Nanobody substitutions against a CopG family transcriptional regulator from the Parcubacteria group

Target, CopG family transcriptional regulator (Parcubacteria group): MDKVHLATITILIKDRQSHAKDVNQLLTDNGHLIMARLGVNVQKSCVEHCTGLITIAVEATATEISRLTKELDDLYGIVAKSSVVTD
Starting design, a nanobody, with both chains numbered sequentially as shown: EVQLVESGGGLVQAGGSLGLSCSASGLTFSEYNMGWYRQAPGKQREFVARINYGGITWYADTVKGRFTISRDNAKNTVYLQMNSLKPEDTAVYYCSSSRLGRPLYWGQGTLVTVSS

Predicted complex (target, then binder):
Amino acid sequence: MDKVHLATITILIKDRQSHAKDVNQLLTDNGHLIMARLGVNVQKSCVEHCTGLITIAVEATATEISRLTKELDDLYGIVAKSSVVTD
Amino acid sequence: EVQLVESGGGLVQAGGSLGLSCSASGLTFSEYNMGWYRQAPGKQREFVARINYGGITWYADTVKGRFTISRDNAKNTVYLQMNSLKPEDTAVYYCSSSRLGRPLYWGQGTLVTVSS
């Protein structure tokens, strides 16, 4: 059974100046699954090629979590990993 | 057995409006989040709108300002009012229900065709 879970997806953006738009669009398209979003600037004094980190909390089926994680991870310059915290 | 049954689909001209309904049975409706998805020929199913058990709504960017999701817990029904319709809104529209720890349920779908 593909039941609804709670999970986090952690998203590393290797060059947020170049790649954040694509990430933001995917998150917007899947906003109905996202309960919370936290972003941090990994390099506080950075002006270009800056690393970003976004963590989202999602309420979704395992299939939806895997699909969203893969779509994010497939973007150029993006690494995404999920962690399901419910049984 | 949970059943979700959509109705209200049909043919409509661009610029027109259409209201969809989805009746739910076999679940405690007031505890479920309800949503609408759509699938155009040759495309993946995509999110349209969601309303949680507390009445908070979400919309896909492509439908914001044109579509309105609502629910009536007394009738176990979720609605999708679609205004200012465009040919690109042509799709089979699916009702869905979700609740943490339960399966995701789907209706059979209702066809909406928007002609120019």

The structures and binding outcomes below are all computed from predicted interfaces; none has been measured in an experiment.

1. The first step makes two substitutions, Asn52Arg in CDR2 and Ser98Arg in CDR3. The modeled complex suggests that Asn52Arg/Ser98Arg, versus the starting design, tightens binding to the target by a large margin. Before the change, the binder's Asn52 has no steady contact with the target, and its Ser98 only grazes the target's Val4. Afterward, Arg52 forms a salt bridge with the target's Glu59, while Arg98 lies against Val4 and forms a salt bridge with Glu64. There are costs: the binder's Arg50 gives up its own salt bridge with Glu59, and Leu100 no longer packs against Val4. A likely reason for the gain is that two positive side chains now meet two negative ones. Because the substitutions arrive together, their shares cannot be separated. The pair is carried forward as the working design.

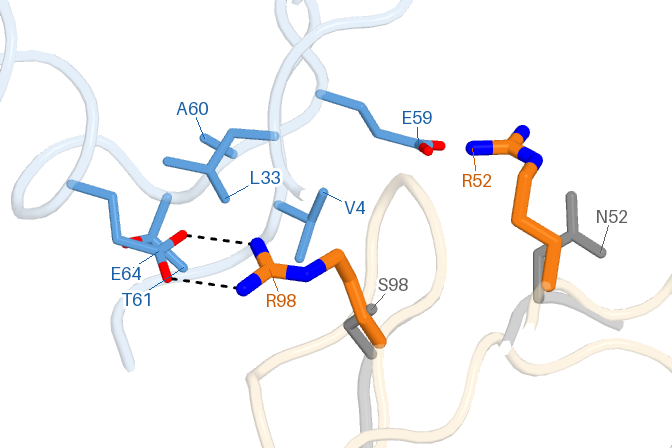
Close-up of Ser98Arg and Asn52Arg, with the old side chains in gray, the new ones in orange and target residues including Val4, Glu59 and Glu64 in blue. These views use one predicted model apiece and draw its polar contacts as dashes; a bond that most other predictions lack is treated as absent in the text.

2. The next step trims a side chain late in CDR3 with Leu104Ala. Carrying Leu104Ala, the complex with the target appears, by prediction, about as stable as the working design. Leu104 rests on the target's Thr61, on a strand. Alanine is too short to keep that contact, but in the model the backbone at position 104 now hydrogen-bonds with the backbone of the target's Asp2. Elsewhere, the binder's Arg50 loses its packing against His32. The gain and the losses may roughly cancel, which would suggest that the leucine side chain contributes little here. The substitution is not kept, and the working design stands.

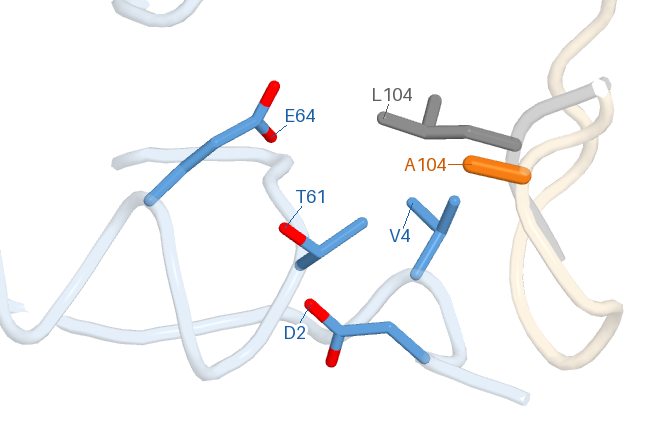
Close-up of Leu104Ala, with the target's Asp2, Val4, Thr61 and Glu64 drawn.

3. Two CDR3 positions change in this step, Arg98Gln and Pro103Asp. It would seem that Arg98Gln/Pro103Asp leaves predicted affinity for the target far lower. In the working design, Arg98 packs against the target's Val4 and pairs with Glu64, and Pro103 lies against Met1 at the start of the target chain. With the double change, the model finds no reliable placement for either new side chain, so there are no new contacts to interpret. Glutamine is polar but uncharged, so it cannot replace arginine's salt bridge, which may be part of the loss. How much belongs to Pro103Asp is unknown. The working design is unchanged.

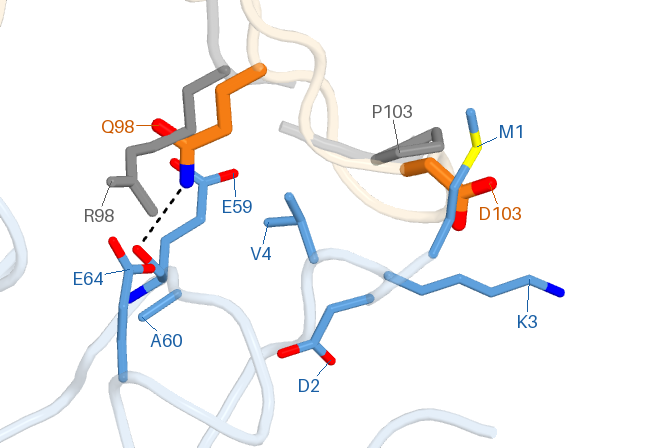
Close-up of Arg98Gln and Pro103Asp, with target residues including Met1, Asp2, Val4 and Glu64 drawn.

4. Here Arg98Ser/Arg102Gly is examined, again within CDR3. Predicted binding to the target is plainly diminished by it. Ser98 merely brushes Val4, and the salt bridge that Arg98 made with the target's Glu64 is gone. At position 102 the contact is the same before and after: a hydrogen bond between the binder's backbone and that of Val4, which glycine preserves. Leu100 regains its packing against Val4, but not enough to offset the loss. The missing charge at position 98 is the likeliest cause, though the added flexibility of glycine cannot be excluded while the two changes are tied together. Neither substitution is adopted.

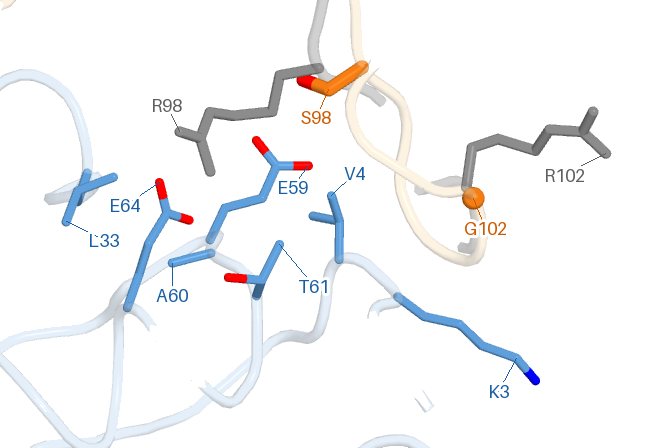
Close-up of Arg98Ser and Arg102Gly, with target residues including Lys3, Val4, Glu59 and Glu64 drawn.

5. Position 104 is revisited, this time with a larger side chain, Leu104Tyr. Swapping in Leu104Tyr will, by prediction, leave the binder a much weaker binder of the target. The working design has Leu104 packed against the target's Thr61; with tyrosine in its place, the model gives no dependable position for the residue. This is a single substitution, so the predicted loss belongs to it alone. A plausible reading is that the bulky aromatic ring is too large for this spot, whereas the much smaller alanine was tolerated. Leucine stays at position 104.

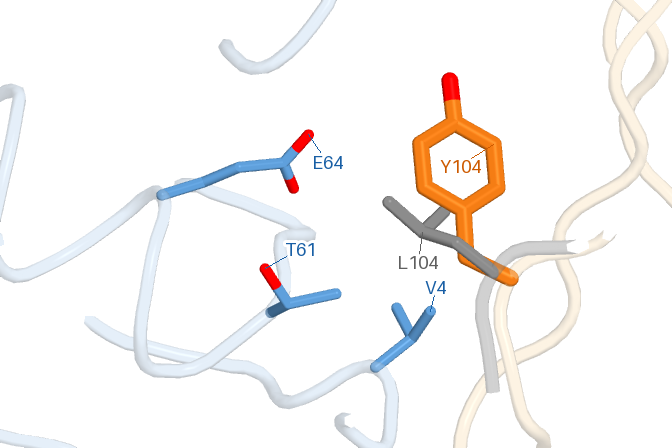
Close-up of Leu104Tyr, with the target's Val4, Thr61 and Glu64 drawn.

6. This step places an acidic side chain at a glycine in CDR3, Gly101Asp. Comment attached to Gly101Asp: it seems not to matter for binding, as far as the prediction can tell. Gly101 contacts the target only through its backbone, which hydrogen-bonds with the backbone of Val4. Asp101 keeps that bond and adds a salt bridge with the target's Lys3, a sensible pairing of opposite charges. Yet the predicted outcome hardly moves. Perhaps the new bridge, in a loop near the end of the target chain, is worth little; the contacts alone do not settle it. The working design keeps its glycine.

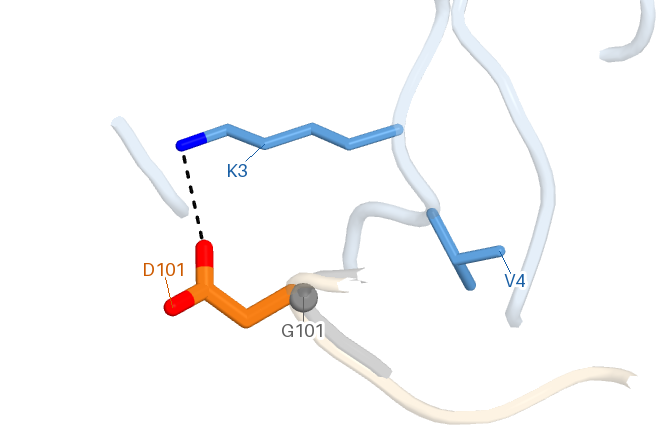
Close-up of Gly101Asp, with the target's Lys3 and Val4 drawn.

7. Position 98 now receives an aromatic residue, Arg98Tyr, with nothing else altered. The modeled complex suggests that Arg98Tyr, versus the working design, loosens binding to the target severely. Tyr98 is not short of contacts: it packs against both Val4 and Glu59 of the target. What it lacks is the salt bridge that Arg98 makes with Glu64. The inference is that positive charge matters more here than added surface, since a neutral ring cannot balance the target's acidic residue. Because the change is made alone, the loss can be assigned to it. Arginine is retained.

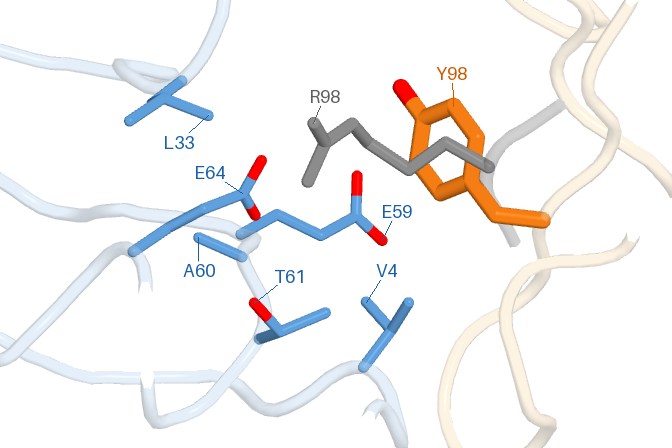
Close-up of Arg98Tyr, with target residues including Val4, Glu59, Thr61 and Glu64 drawn.

8. This step joins a CDR2 change to a CDR3 change, Ile56Asn/Arg98Ser. Carrying Ile56Asn/Arg98Ser, the complex with the target appears less stable than the working design, again by prediction. Position 56 has no steady contact with the target as isoleucine or as asparagine, so the interface offers no sign of what that change does. At position 98, serine only skims Val4 and the salt bridge with the target's Glu64 disappears, while Leu100 recovers its packing against Val4. Losing the charged pair is the simplest explanation, though the substitutions were not separated. The working design goes on as before.

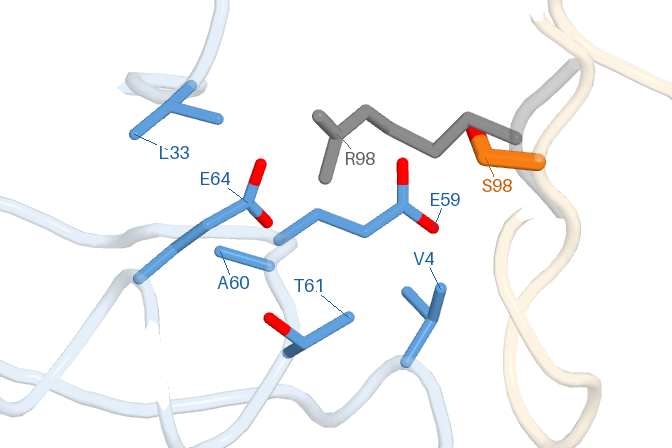
Close-up of Arg98Ser, with target residues including Val4, Glu59, Thr61 and Glu64 drawn.

9. Arg52Glu in CDR2 and Gly101Pro in CDR3 are tried together. It would seem that Arg52Glu/Gly101Pro leaves predicted affinity for the target far lower. In the working design, Arg52 holds a salt bridge with the target's Glu59, and the backbone of Gly101 hydrogen-bonds with that of Val4. In the variant, neither residue has a trustworthy placement. Glutamate at position 52 reverses the charge facing Glu59, so repulsion would be expected where there had been attraction. The proline may do harm of its own, and this step cannot say which change costs more. Both are dropped.

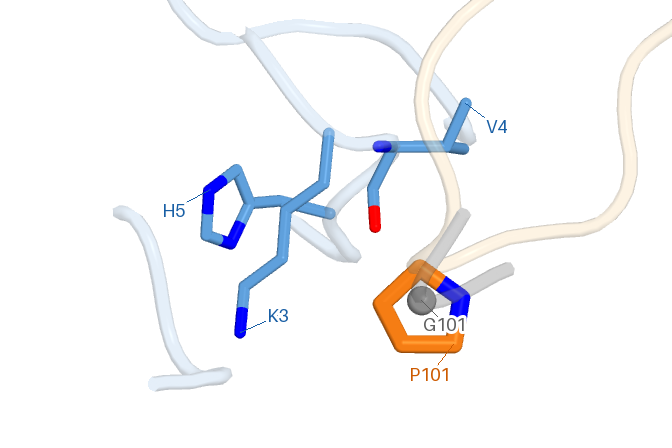
Close-up of Gly101Pro, the variant laid onto the earlier design's pose, with the target's Lys3, Val4 and His5 drawn.

10. Here Leu100Ser/Arg102Lys is examined, a pair in the middle of CDR3. Predicted binding to the target is diminished by it, by a clear amount. Leu100 packs against His5 and Leu6 on a target strand. Ser100 keeps Leu6, touches Glu59, and hydrogen-bonds to Glu59 through its own backbone. Lys102 retains the backbone bond with Val4. The model even shows new contacts elsewhere, Leu104 with the backbone of Asp2 and Tyr105 against Met1, but Arg52 loses its salt bridge with Glu59. One inference is that a small polar serine is a poor substitute for leucine beside Leu6. The working design is left alone.

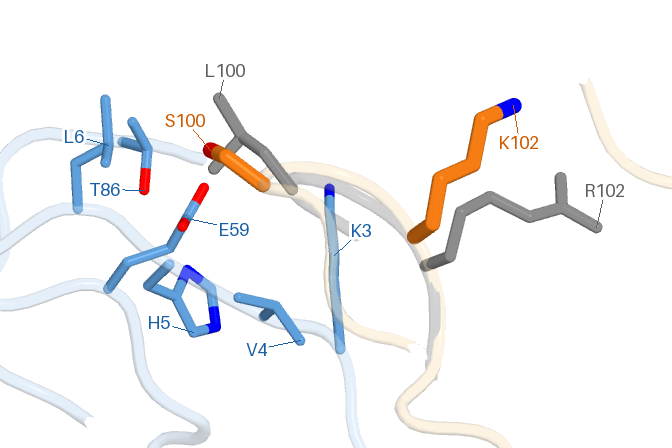
Close-up of Leu100Ser and Arg102Lys, with target residues including Val4, His5, Leu6 and Glu59 drawn.

11. Two CDR3 positions seen before take new residues, Arg102Glu and Leu104Val. Swapping in Arg102Glu/Leu104Val will, by prediction, leave the binder a stronger binder of the target. The listed contacts barely hint at why. Glu102 makes the same backbone-to-backbone hydrogen bond with Val4 that Arg102 made, and its side chain has no recorded partner. Val104 touches Val4 and Thr61 only lightly, where Leu104 had packed against Thr61. The contacts therefore do not explain the gain, and neither substitution can be given the credit. Both are carried forward, and the working design now has Glu102 and Val104.

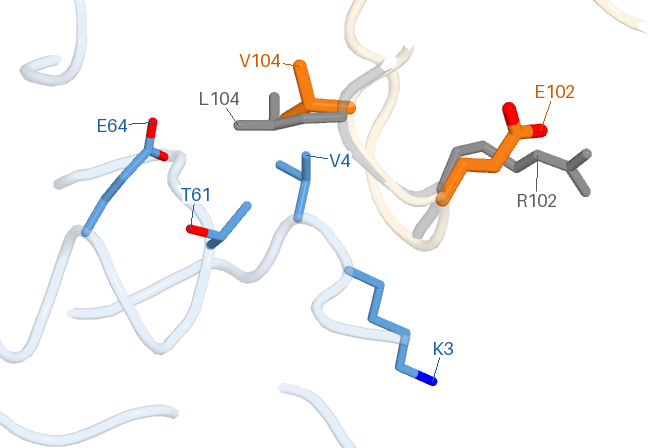
Close-up of Leu104Val and Arg102Glu, with the target's Lys3, Val4, Thr61 and Glu64 drawn.

12. With the updated working design, position 98 is tested with the largest aromatic side chain, Arg98Trp. Comment attached to Arg98Trp: it seems to hurt binding badly, according to the model. Arg98 forms its salt bridge with the target's Glu64; Trp98 packs against Val4 instead and leaves Glu64 unpaired. At a distance, the binder's Trp58 also loses a hydrogen bond to the backbone of the target's Thr28. As with tyrosine, the likely problem is that an uncharged ring cannot answer an acidic residue, however well it covers Val4. The arginine remains.

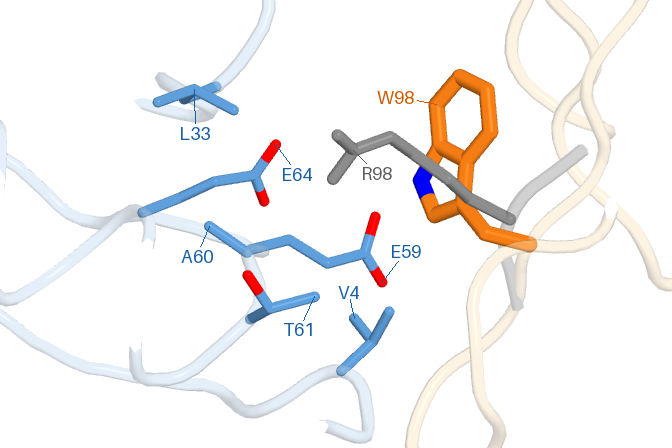
Close-up of Arg98Trp, with target residues including Val4, Glu59, Thr61 and Glu64 drawn.

13. This step pairs Gly54Asn in CDR2 with Arg98His in CDR3. The modeled complex suggests that Gly54Asn/Arg98His, versus the working design, loosens binding to the target. Position 54 makes no steady contact with the target before or after, so its part in the result is obscure. His98 packs against Val4 but does not form the salt bridge with Glu64. Histidine is often uncharged near neutral pH, which makes it an unreliable stand-in for arginine, and this may account for the drop. Neither substitution enters the working design.

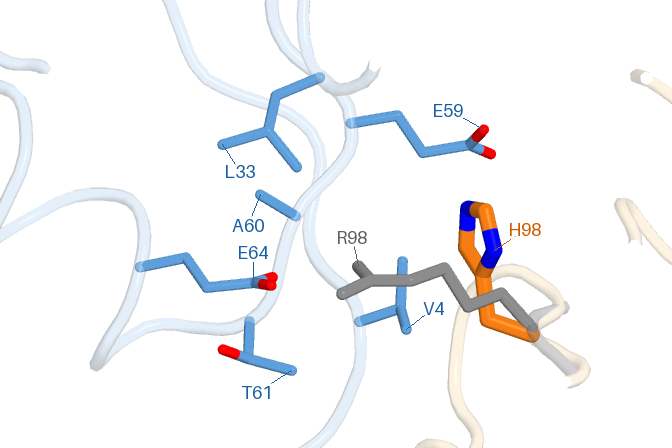
Close-up of Arg98His, with target residues including Val4, Glu59, Thr61 and Glu64 drawn.

14. A charged side chain replaces a greasy one in the middle of CDR3, Leu100Arg. Carrying Leu100Arg, the complex with the target appears far less stable than the working design in the prediction. Leu100 packs against the target's His5 and Leu6; Arg100 keeps only Leu6 and gains no charged partner. Here the change stands alone, so the loss is its own. The probable reason is that a charge placed beside hydrophobic Leu6, with no salt bridge in return, is a bad exchange for leucine. Leu100 is kept.

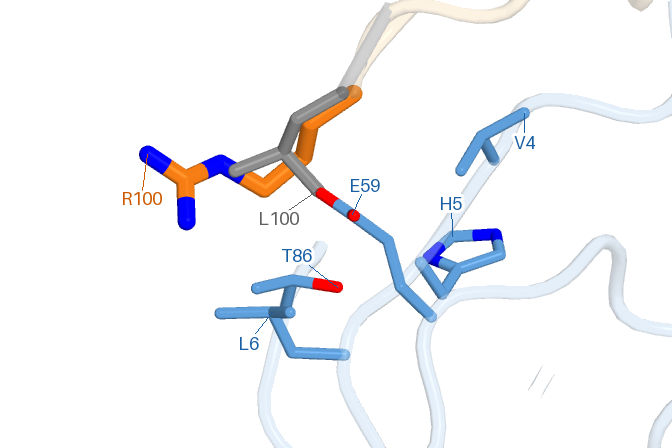
Close-up of Leu100Arg, with target residues including Val4, His5, Leu6 and Glu59 drawn.

15. Arg98Glu and Leu100Ile are introduced together in CDR3. It would seem that Arg98Glu/Leu100Ile leaves predicted affinity for the target much lower. Glu98 packs against Val4, but the salt bridge with the target's Glu64 is lost, and like charges would now be expected to repel. Ile100 still packs against Leu6 and reaches Glu59, though it gives up His5. Farther away, Arg50 no longer packs against His32, and Trp58 loses its hydrogen bond to the backbone of Thr28. The reversed charge is a reasonable suspect, but the isoleucine's share is unknown. The working design does not change.

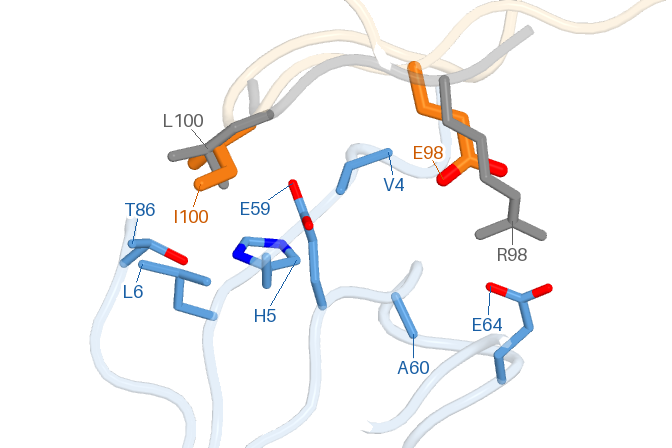
Close-up of Leu100Ile and Arg98Glu, with target residues including Val4, Leu6, Glu59 and Glu64 drawn.

16. Here Arg98His/Leu100Ile is examined, keeping the isoleucine but placing histidine at position 98. Predicted binding to the target is greatly diminished by it. His98 packs against Val4 and Glu59 without restoring the salt bridge to Glu64. Ile100 again packs against Leu6 and Glu59 and misses His5, and Trp58 again loses its hydrogen bond to the backbone of Thr28. Loss of the charged pair at position 98 probably contributes. Isoleucine has now appeared only beside a replaced Arg98, so its own effect stays open. Both substitutions are set aside.

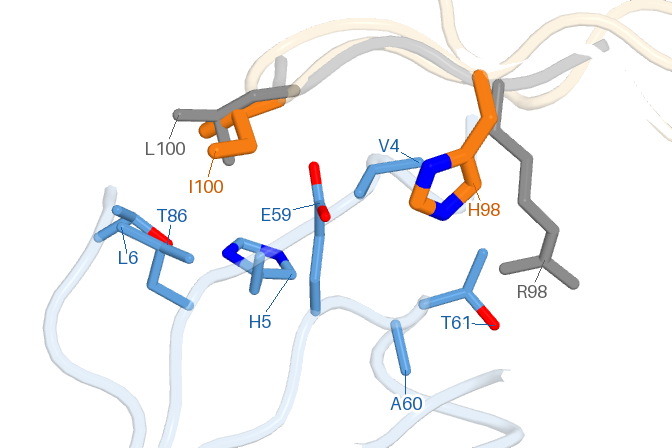
Close-up of Leu100Ile and Arg98His, with target residues including Val4, His5, Leu6 and Glu59 drawn.

17. The last step returns to CDR2 with Arg50Asn. Swapping in Arg50Asn will, by prediction, leave the binder a stronger binder of the target. Arg50 uses its side chain to hydrogen-bond to the backbone of the target's His32 and also packs against that residue. Asn50, shorter and neutral, does both as well. Since Arg50 lost its salt bridge with Glu59 back in the first step, its positive charge has had no listed partner, and removing an unpaired charge may be what helps. The substitution is made alone, so the predicted gain is its own, and it joins the working design.

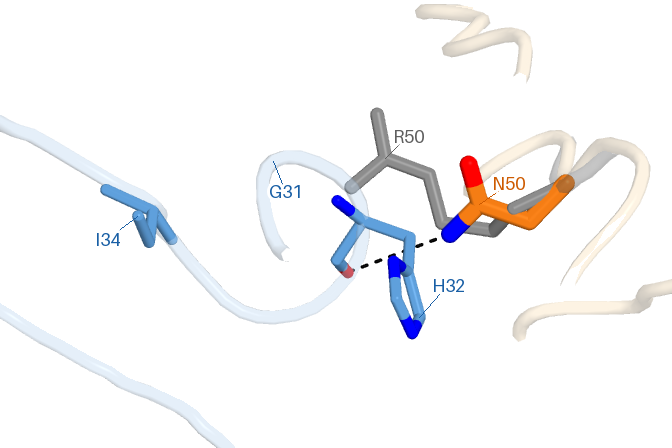
Close-up of Arg50Asn, with the target's Gly31, His32 and Ile34 drawn.

The best design overall is therefore the one reached at this last step. It carries Arg50Asn, Asn52Arg, Ser98Arg, Arg102Glu and Leu104Val, and it is predicted to bind far better than the starting design.

Final design: EVQLVESGGGLVQAGGSLGLSCSASGLTFSEYNMGWYRQAPGKQREFVANIRYGGITWYADTVKGRFTISRDNAKNTVYLQMNSLKPEDTAVYYCSSRRLGEPVYWGQGTLVTVSS

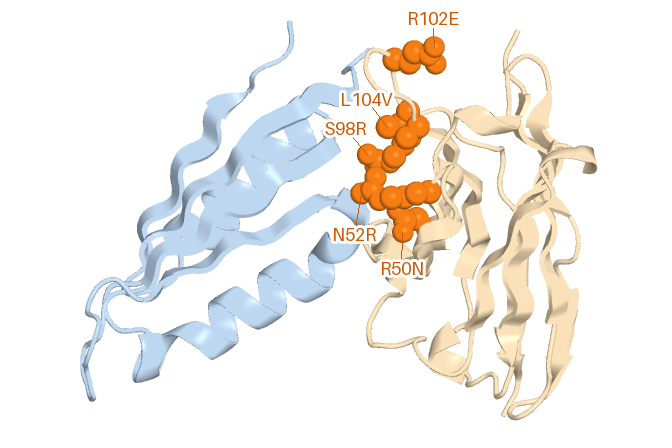
The whole final complex, with the target in pale blue, the binder in pale orange, and the side chains that differ from the start as orange spheres.

What this target wants from a binder

The predictions favor positive charge facing the target's acidic residues. Position 98 is the clearest case: arginine pairs with Glu64, and every replacement tried there was predicted to be worse, including tyrosine and tryptophan on their own. Arginine at position 52, pairing with Glu59, also looks valuable, although it was only ever changed alongside another residue.

Position 100 calls for a greasy side chain against His5 and Leu6. Leucine serves, and arginine alone was predicted to be much worse; serine and isoleucine appeared only in losing pairs. Positions 101 and 102 meet Val4 through their backbones. Aspartate was tolerated at 101, while proline there is best avoided, though it was tested only with another change. Glutamate at 102 belongs to a favorable pair, for reasons the contacts do not show. At 104, modest size is favored: alanine was neutral, valine came with a gain, and tyrosine was strongly disfavored.

Around His32, position 50 does best with a small polar side chain that can still hydrogen-bond, such as asparagine. Phe47 and Trp58 also cover this helical region, and Pro103 rests on Met1. The first two were never varied, and proline was replaced only once, within a losing pair, so keeping all three is the cautious choice. Above all, the predictions advise against trading a salt bridge for extra packing, placing acid beside Glu59 or Glu64, or putting an unpaired charge against Leu6.